# Substitutions in a minibinder against a TfoX N-terminal domain

The target is a TfoX N-terminal domain-containing protein from unclassified Rhodospirillales.

Target sequence: MVSIFGTKDKKPPPSAPVPLNWARNKNGKFNKFVTLDVARAGIAGGGIFVLWHSGAKPRWVMVGASADLAKDIRKLLDDEELLEYNVHGGLFVSWAPVRPEYHAGVIKYLRESMKPLIDRGPPSPEDVDPIPVTAPGGAGRPNE

Starting binder: NPKTKEDFFEETLAFEEEHAQIFKNFMAEADKLPESEKSEARRKYRLYMGKKQAGFKARIKREKAENGVPDDNGYEE

All structures and binding effects described here are computational predictions, not measurements.

## The first helix and the tail

The first trial makes Phe23Tyr/Met49Trp/Glu76Gly in the binder. Predicted binding barely changes, and the starting design stays. On the first helix, Tyr23 trades the target's Glu80 and Leu83 for Val87, which Trp49 also meets from the second helix. In the tail, Gly76 loses a backbone hydrogen bond to the target's Phe30. Gains and losses may cancel.

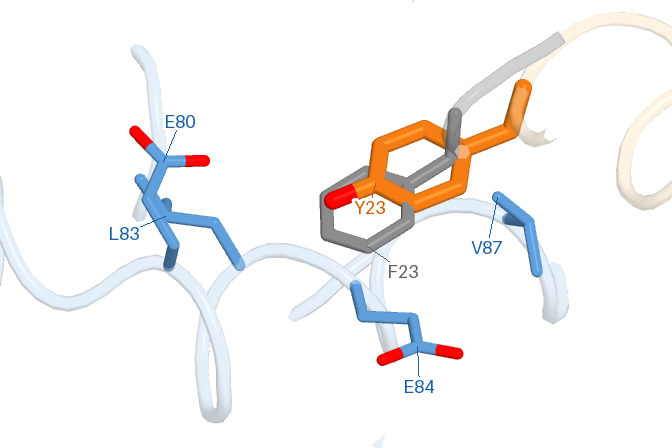
Phe23Tyr beside target Glu80, Leu83, Glu84 and Val87, with the old side chain gray, the new one orange and the target's residues blue. Here and below, any dashes link polar atoms that lie close in one sampled model; the text goes by what most predictions agree on, which may be fewer bonds.

Phe23His modifies the binder next, and predicted affinity rises sharply, making this the best design so far. His23 leaves the target's Glu80 and Leu83 to rest against Glu84 and Val87, and binder Asp31 no longer sits near the like-charged Glu80. Tyr23 brought similar changes without a gain, so these contacts do not fully explain the result.

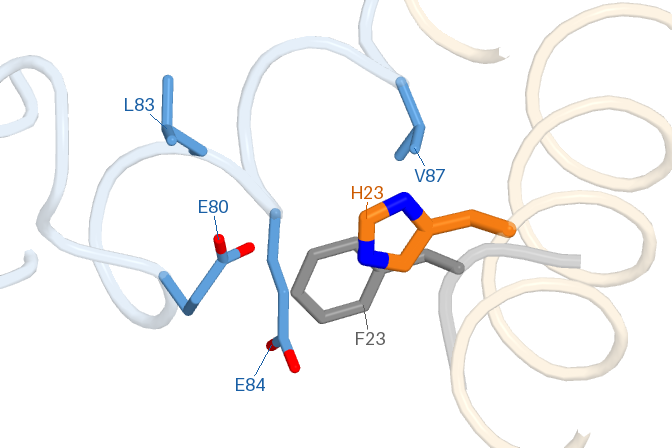
Phe23His with target Glu80, Leu83, Glu84 and Val87.

Leu47Gln/Glu76Met, compared with the best design so far, gives tighter predicted binding and is carried forward. Position 47 has no steady target contact before or after. Position 76 leaves the target's Ser54 and Phe92 to lie against Trp52, Trp60 and Pro136, with a backbone hydrogen bond to Trp52. Flexible, nonpolar methionine plausibly suits these rings better than glutamate, though the substitution is not tested alone.

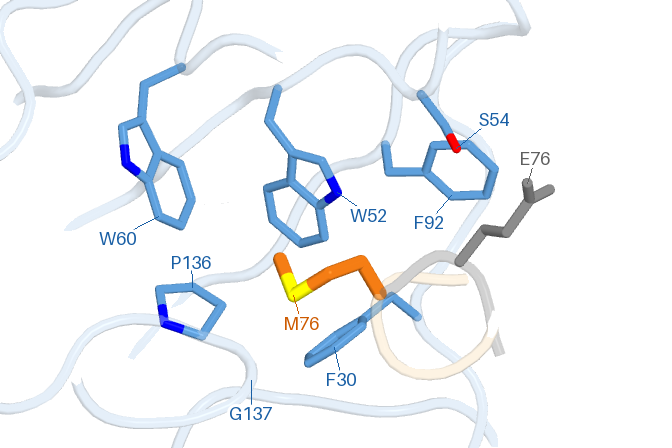
Glu76Met among target Phe30, Trp52, Ser54, Trp60, Phe92 and Pro136.

Consider Glu18Met/Met76Trp/Glu77Gln. It badly hurts predicted binding and is dropped. The pose shifts: Trp76 loses methionine's hold on the target's tryptophans, and Gln77 loses the hydrogen bonds to target Phe30 and Ser54. Position 18 remains out of contact, so the tail is the likelier cause.

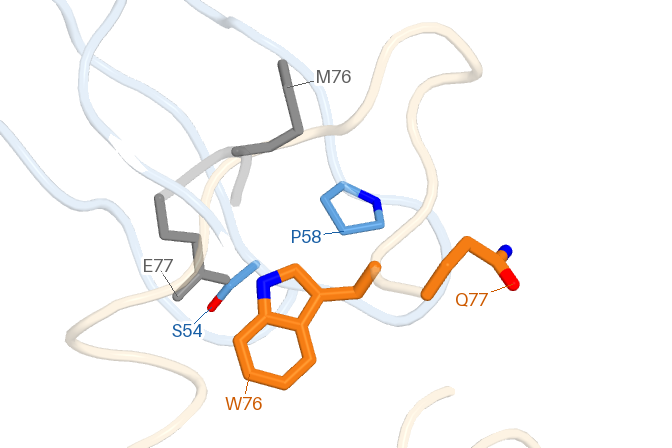
Met76Trp/Glu77Gln near target Ser54 and Pro58, with the old binder laid onto the new pose.

With Glu16Phe/Gln53Tyr/Glu77Trp, predicted affinity falls steeply, and the variant is discarded. The original residues hydrogen-bond to the target: Glu16 to Ala56 and His88, Gln53 to Asn86, and Glu77 to Phe30 and Ser54. Bulky rings may disrupt these polar sites, but the variant cannot be placed reliably, so its contacts are unknown.

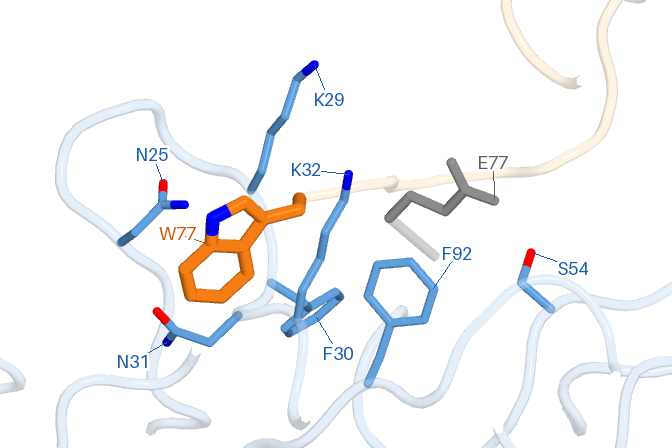
Glu77Trp near target Lys29, Phe30, Ser54 and Phe92, with the variant laid onto the earlier design's pose.

His23Phe/Tyr75Phe produces much looser predicted binding than the best design so far and is not kept. Phe23 moves from the target's Val87 to Leu83 and Glu84, and binder Ala20 also loses Val87. Phe75, lacking tyrosine's hydroxyl, leaves the target's Gly137 for Trp52, Ser54 and Pro58. Either rearrangement could be responsible.

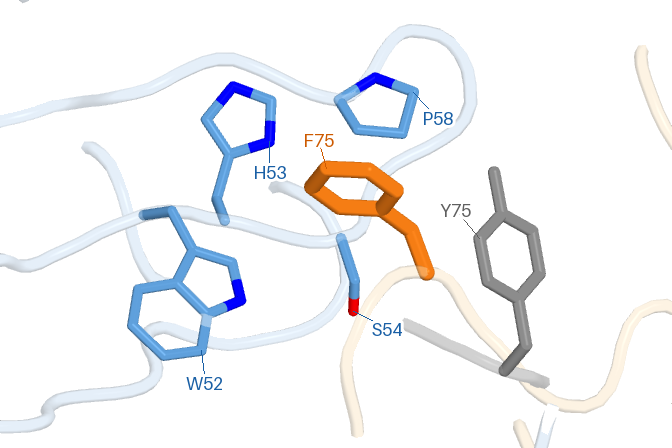
Tyr75Phe near target Trp52, Ser54 and Pro58, with the old binder laid onto the new pose.

Next comes Ala54Ser/Tyr75Phe. It weakens predicted binding and is set aside. On the second helix, binder Ser54 gains a hydrogen bond to the target's Lys32. Phe75 again leaves the target's Gly137, now for Trp52, Pro58, Arg141 and Pro142, while binder Glu77 loses its backbone bond to target Phe30. A displaced tail may outweigh the new bond.

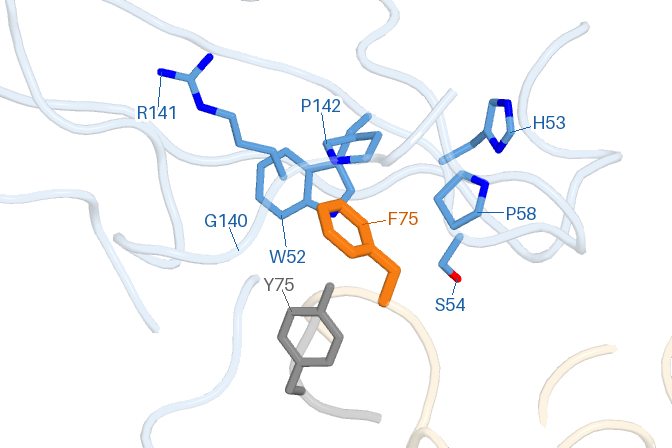
Tyr75Phe near target Trp52, Pro58, Arg141 and Pro142, with the old binder laid onto the new pose.

## Around the target's Val87 and Phe92

Ala20Lys changes the binder's first helix, and predicted affinity drops sharply, so alanine stays. Lys20 still touches the target's Val87, but binder His19 no longer does, and binder Asp31 returns close to the target's Glu80. A long, charged side chain probably keeps the helix from settling against this nonpolar spot.

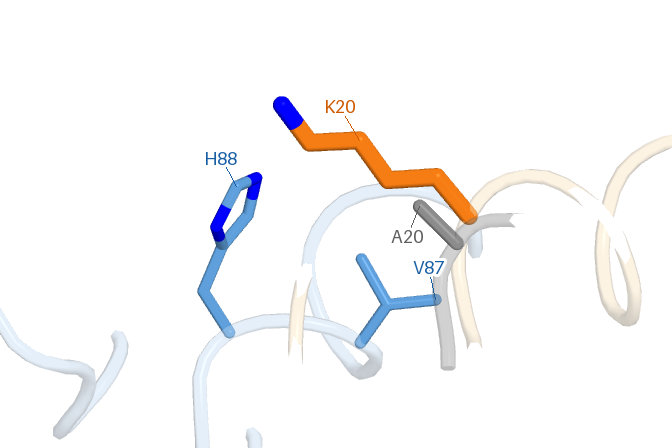
Ala20Lys beside target Val87 and His88.

Against the best design so far, His23Phe/Lys44Glu yields far weaker predicted binding and is dropped. Phe23 again exchanges the target's Val87 for Leu83 and Glu84, and binder Ala20 again loses Val87. Position 44 makes no steady target contact. The repeated pattern points to Phe23 in this setting, although the charge reversal could matter too.

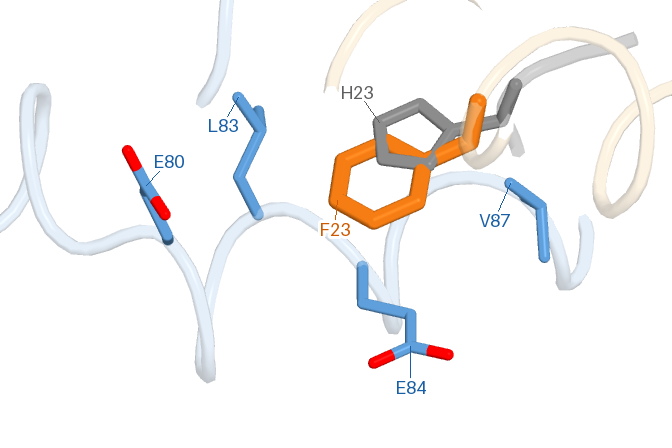
His23Phe with target Glu80, Leu83, Glu84 and Val87.

Take Arg46Ala/Glu77Arg. It hurts predicted binding and is not adopted. On the second helix, Ala46 keeps arginine's contact with the target's Val34. Arg77 retains the backbone bond to target Phe30, but loses target Ser54 and Phe92 and brings a positive charge near target Lys29. That repulsion may contribute.

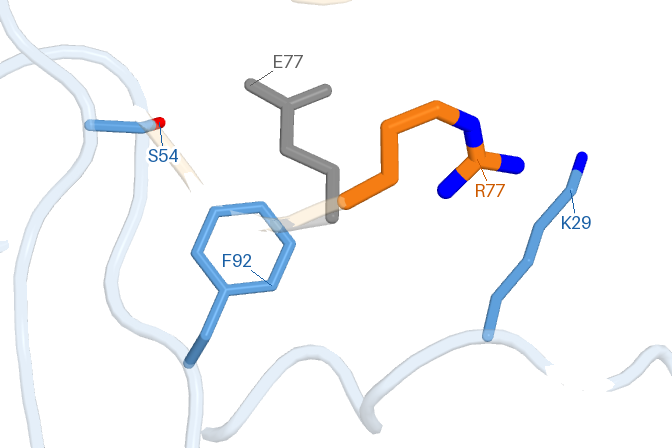
Glu77Arg near target Lys29, Ser54 and Phe92.

Under His19Leu/Tyr75Phe/Met76Glu, modelled affinity falls a long way, and the best design so far stands. Leu19 keeps the target's Val87, and Phe75 spreads from Gly137 to Trp52 and nearby residues, but the pose shifts. Glu76 only grazes the target, losing the Trp60 and Pro136 contacts, consistent with a preference for methionine here.

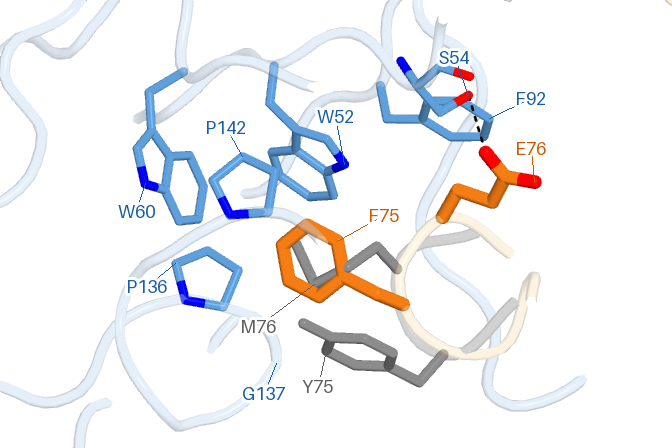
Tyr75Phe/Met76Glu near target Trp52, Trp60, Phe92, Pro136 and Gly137.

His19Thr/His23Phe/Ala54Ser produces tighter predicted binding and becomes the best design so far. Thr19 keeps histidine's contact with the target's Val87 and adds a hydrogen bond to its backbone. Phe23 now holds Val87 along with Leu83 and Glu84. Binder Ser54 bonds to the target's Lys32, and binder Arg42 gains a salt bridge to target Asp78. The smaller Thr19 may let phenylalanine fit, but no single substitution can take the credit.

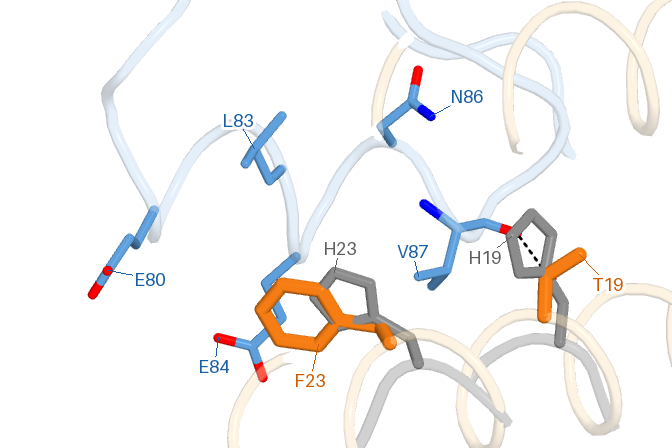
His23Phe/His19Thr with target Leu83, Glu84, Asn86 and Val87.

## The target's Ala56 loop and Asp78 helix

Now consider Glu16Asp/Phe23Leu/Gly50Ile. It greatly weakens predicted binding and is discarded. The shorter Asp16 keeps the bond to the target's Ala56 backbone but loses the one to His88, and Leu23 no longer reaches Leu83. Ile50 presses against the target's Val34 and Thr35, which glycine only brushed. Lost reach and added bulk could both contribute.

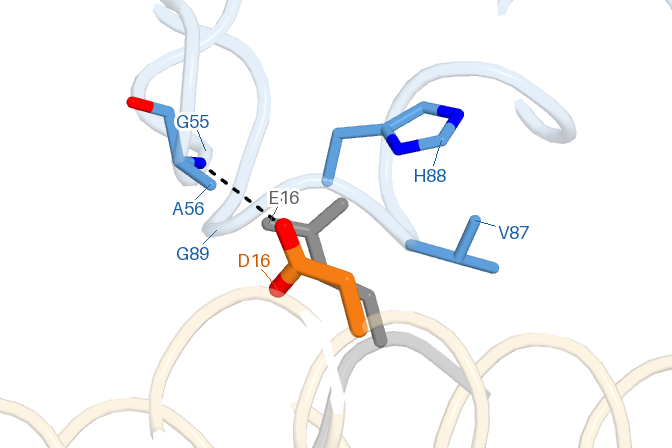
Glu16Asp with target Gly55, Ala56, Val87 and His88.

With Thr12Tyr in the binder, predicted affinity holds about steady, and threonine stays. The ring keeps the contact with the target's Ala56 and extends to Gly55. This position seems to tolerate bulk without profiting from it.

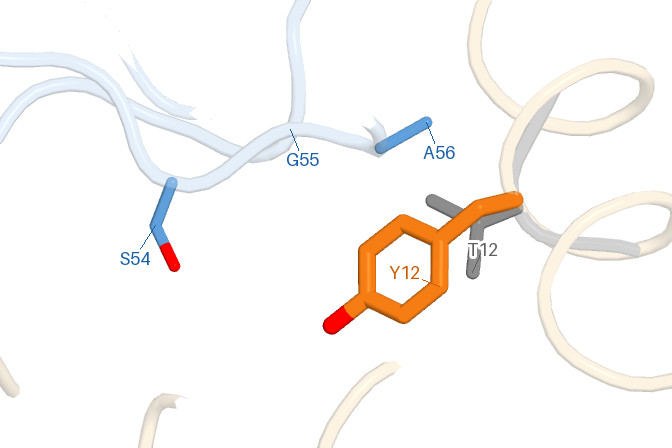
Thr12Tyr beside target Ser54, Gly55 and Ala56.

Met27Thr/Gly50Lys/Lys57His gives much looser predicted binding than the best design so far and is dropped. Thr27 falls short of the target's Glu80, while Lys50 adds bulk against Thr35. His57 still touches the target's Gly89 but loses lysine's hydrogen bonds to target Ser54, perhaps for lack of reach. Binder Met76 also loses target Trp60 and Pro136.

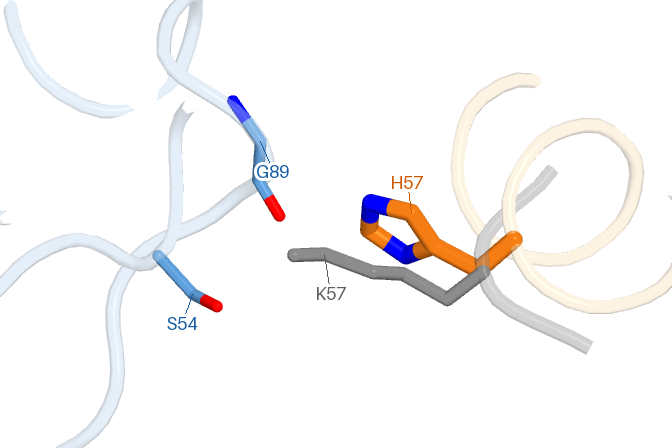
Lys57His near target Ser54 and Gly89.

Turn to Glu16Ser/Ala20Trp/Tyr75Glu. It lowers predicted affinity and is not kept. Ser16 bonds to the target's Val87 backbone in place of Ala56 and His88, and Trp20 puts a large ring against Val87. Glu75 exchanges the target's Gly137 for a salt bridge with Arg141, which apparently cannot offset the other changes.

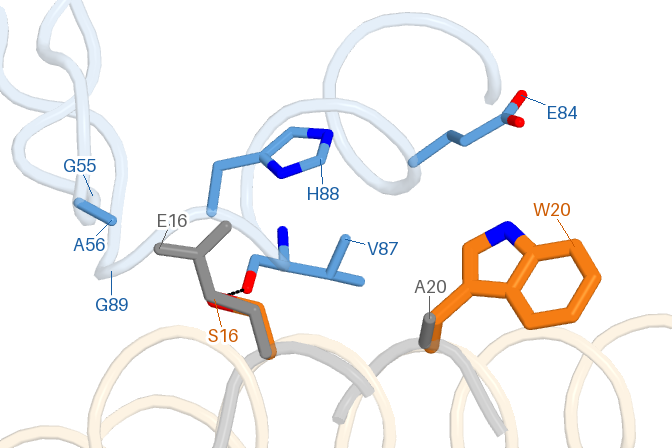
Glu16Ser/Ala20Trp with target Gly55, Ala56, Val87 and His88.

When the binder takes Leu13Ile/Thr19Asp, predicted affinity is essentially unchanged, and the best design so far remains. Ile13 meets the target's Ala56 as leucine did. Asp19 keeps touching target Val87 without the backbone hydrogen bond, suggesting that this bond is dispensable.

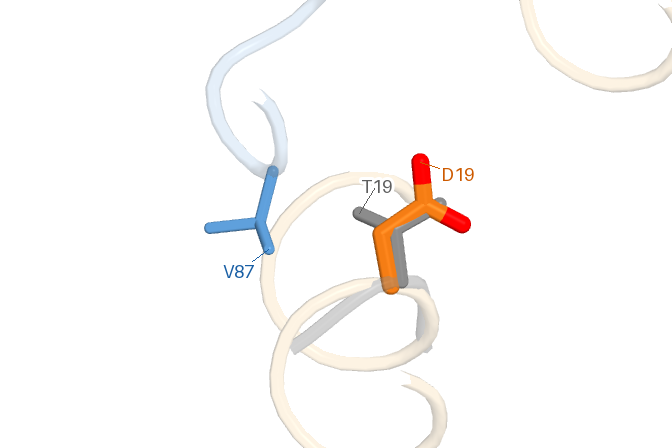
Thr19Asp beside target Val87.

Arg46Ala/Tyr75Arg produces far looser predicted binding and is dropped. In the best design so far, Arg46 lies along the target's Val34, Leu77 and Leu83, bonds to the Leu77 backbone and forms a salt bridge with Asp78. Alanine keeps only Val34. Arg75 leaves the target's Gly137 and merely brushes Pro58, so both positions may share the cost.

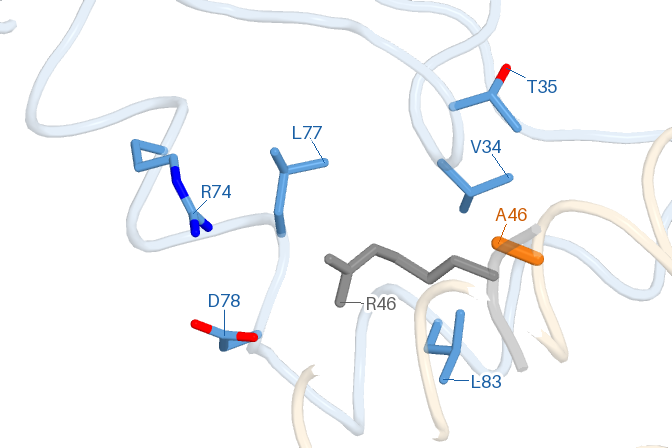
Arg46Ala with target Val34, Leu77, Asp78 and Leu83.

## The whole interface

The best design overall carries His19Thr/Leu47Gln/Ala54Ser/Glu76Met, with position 23 back at phenylalanine. It is predicted to bind far better than the start, with a confidently modelled interface.

Final binder: NPKTKEDFFEETLAFEEETAQIFKNFMAEADKLPESEKSEARRKYRQYMGKKQSGFKARIKREKAENGVPDDNGYME

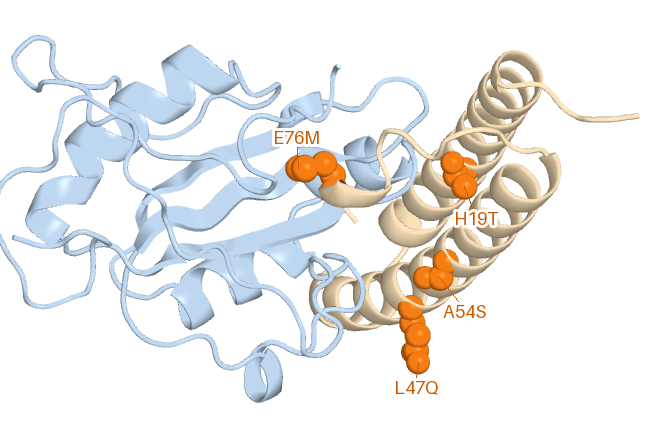
The final complex, target pale blue and binder pale orange, with side chains that differ from the start as orange spheres.

On the binder's first helix, the predictions favor a glutamate at 16 long enough to bridge the target's Ala56 and His88, a compact polar residue at 19, and alanine at 20 against target Val87. Position 23 depends on context: histidine does well alongside His19, and phenylalanine alongside Thr19 and binder Ser54. Positions 12 and 13 appear more forgiving.

On the second helix, they favor Arg42 and Arg46 facing the target's acidic Asp78 and Glu80 region, glycine at 50, and hydrogen-bonding side chains at 53, 54 and 57. In the tail, they favor Tyr75 at the target's Gly137, nonpolar Met76 against its Trp52 and Trp60, and Glu77 bonded to its Phe30 and Ser54.

The clearest thing to avoid is lysine at binder position 20. Evidence from combined substitutions also argues against bulk at 50, shortening Glu16, Arg46 or Lys57, large rings at the polar sites, replacing Tyr75 or Met76, and positive charge near the target's Lys29.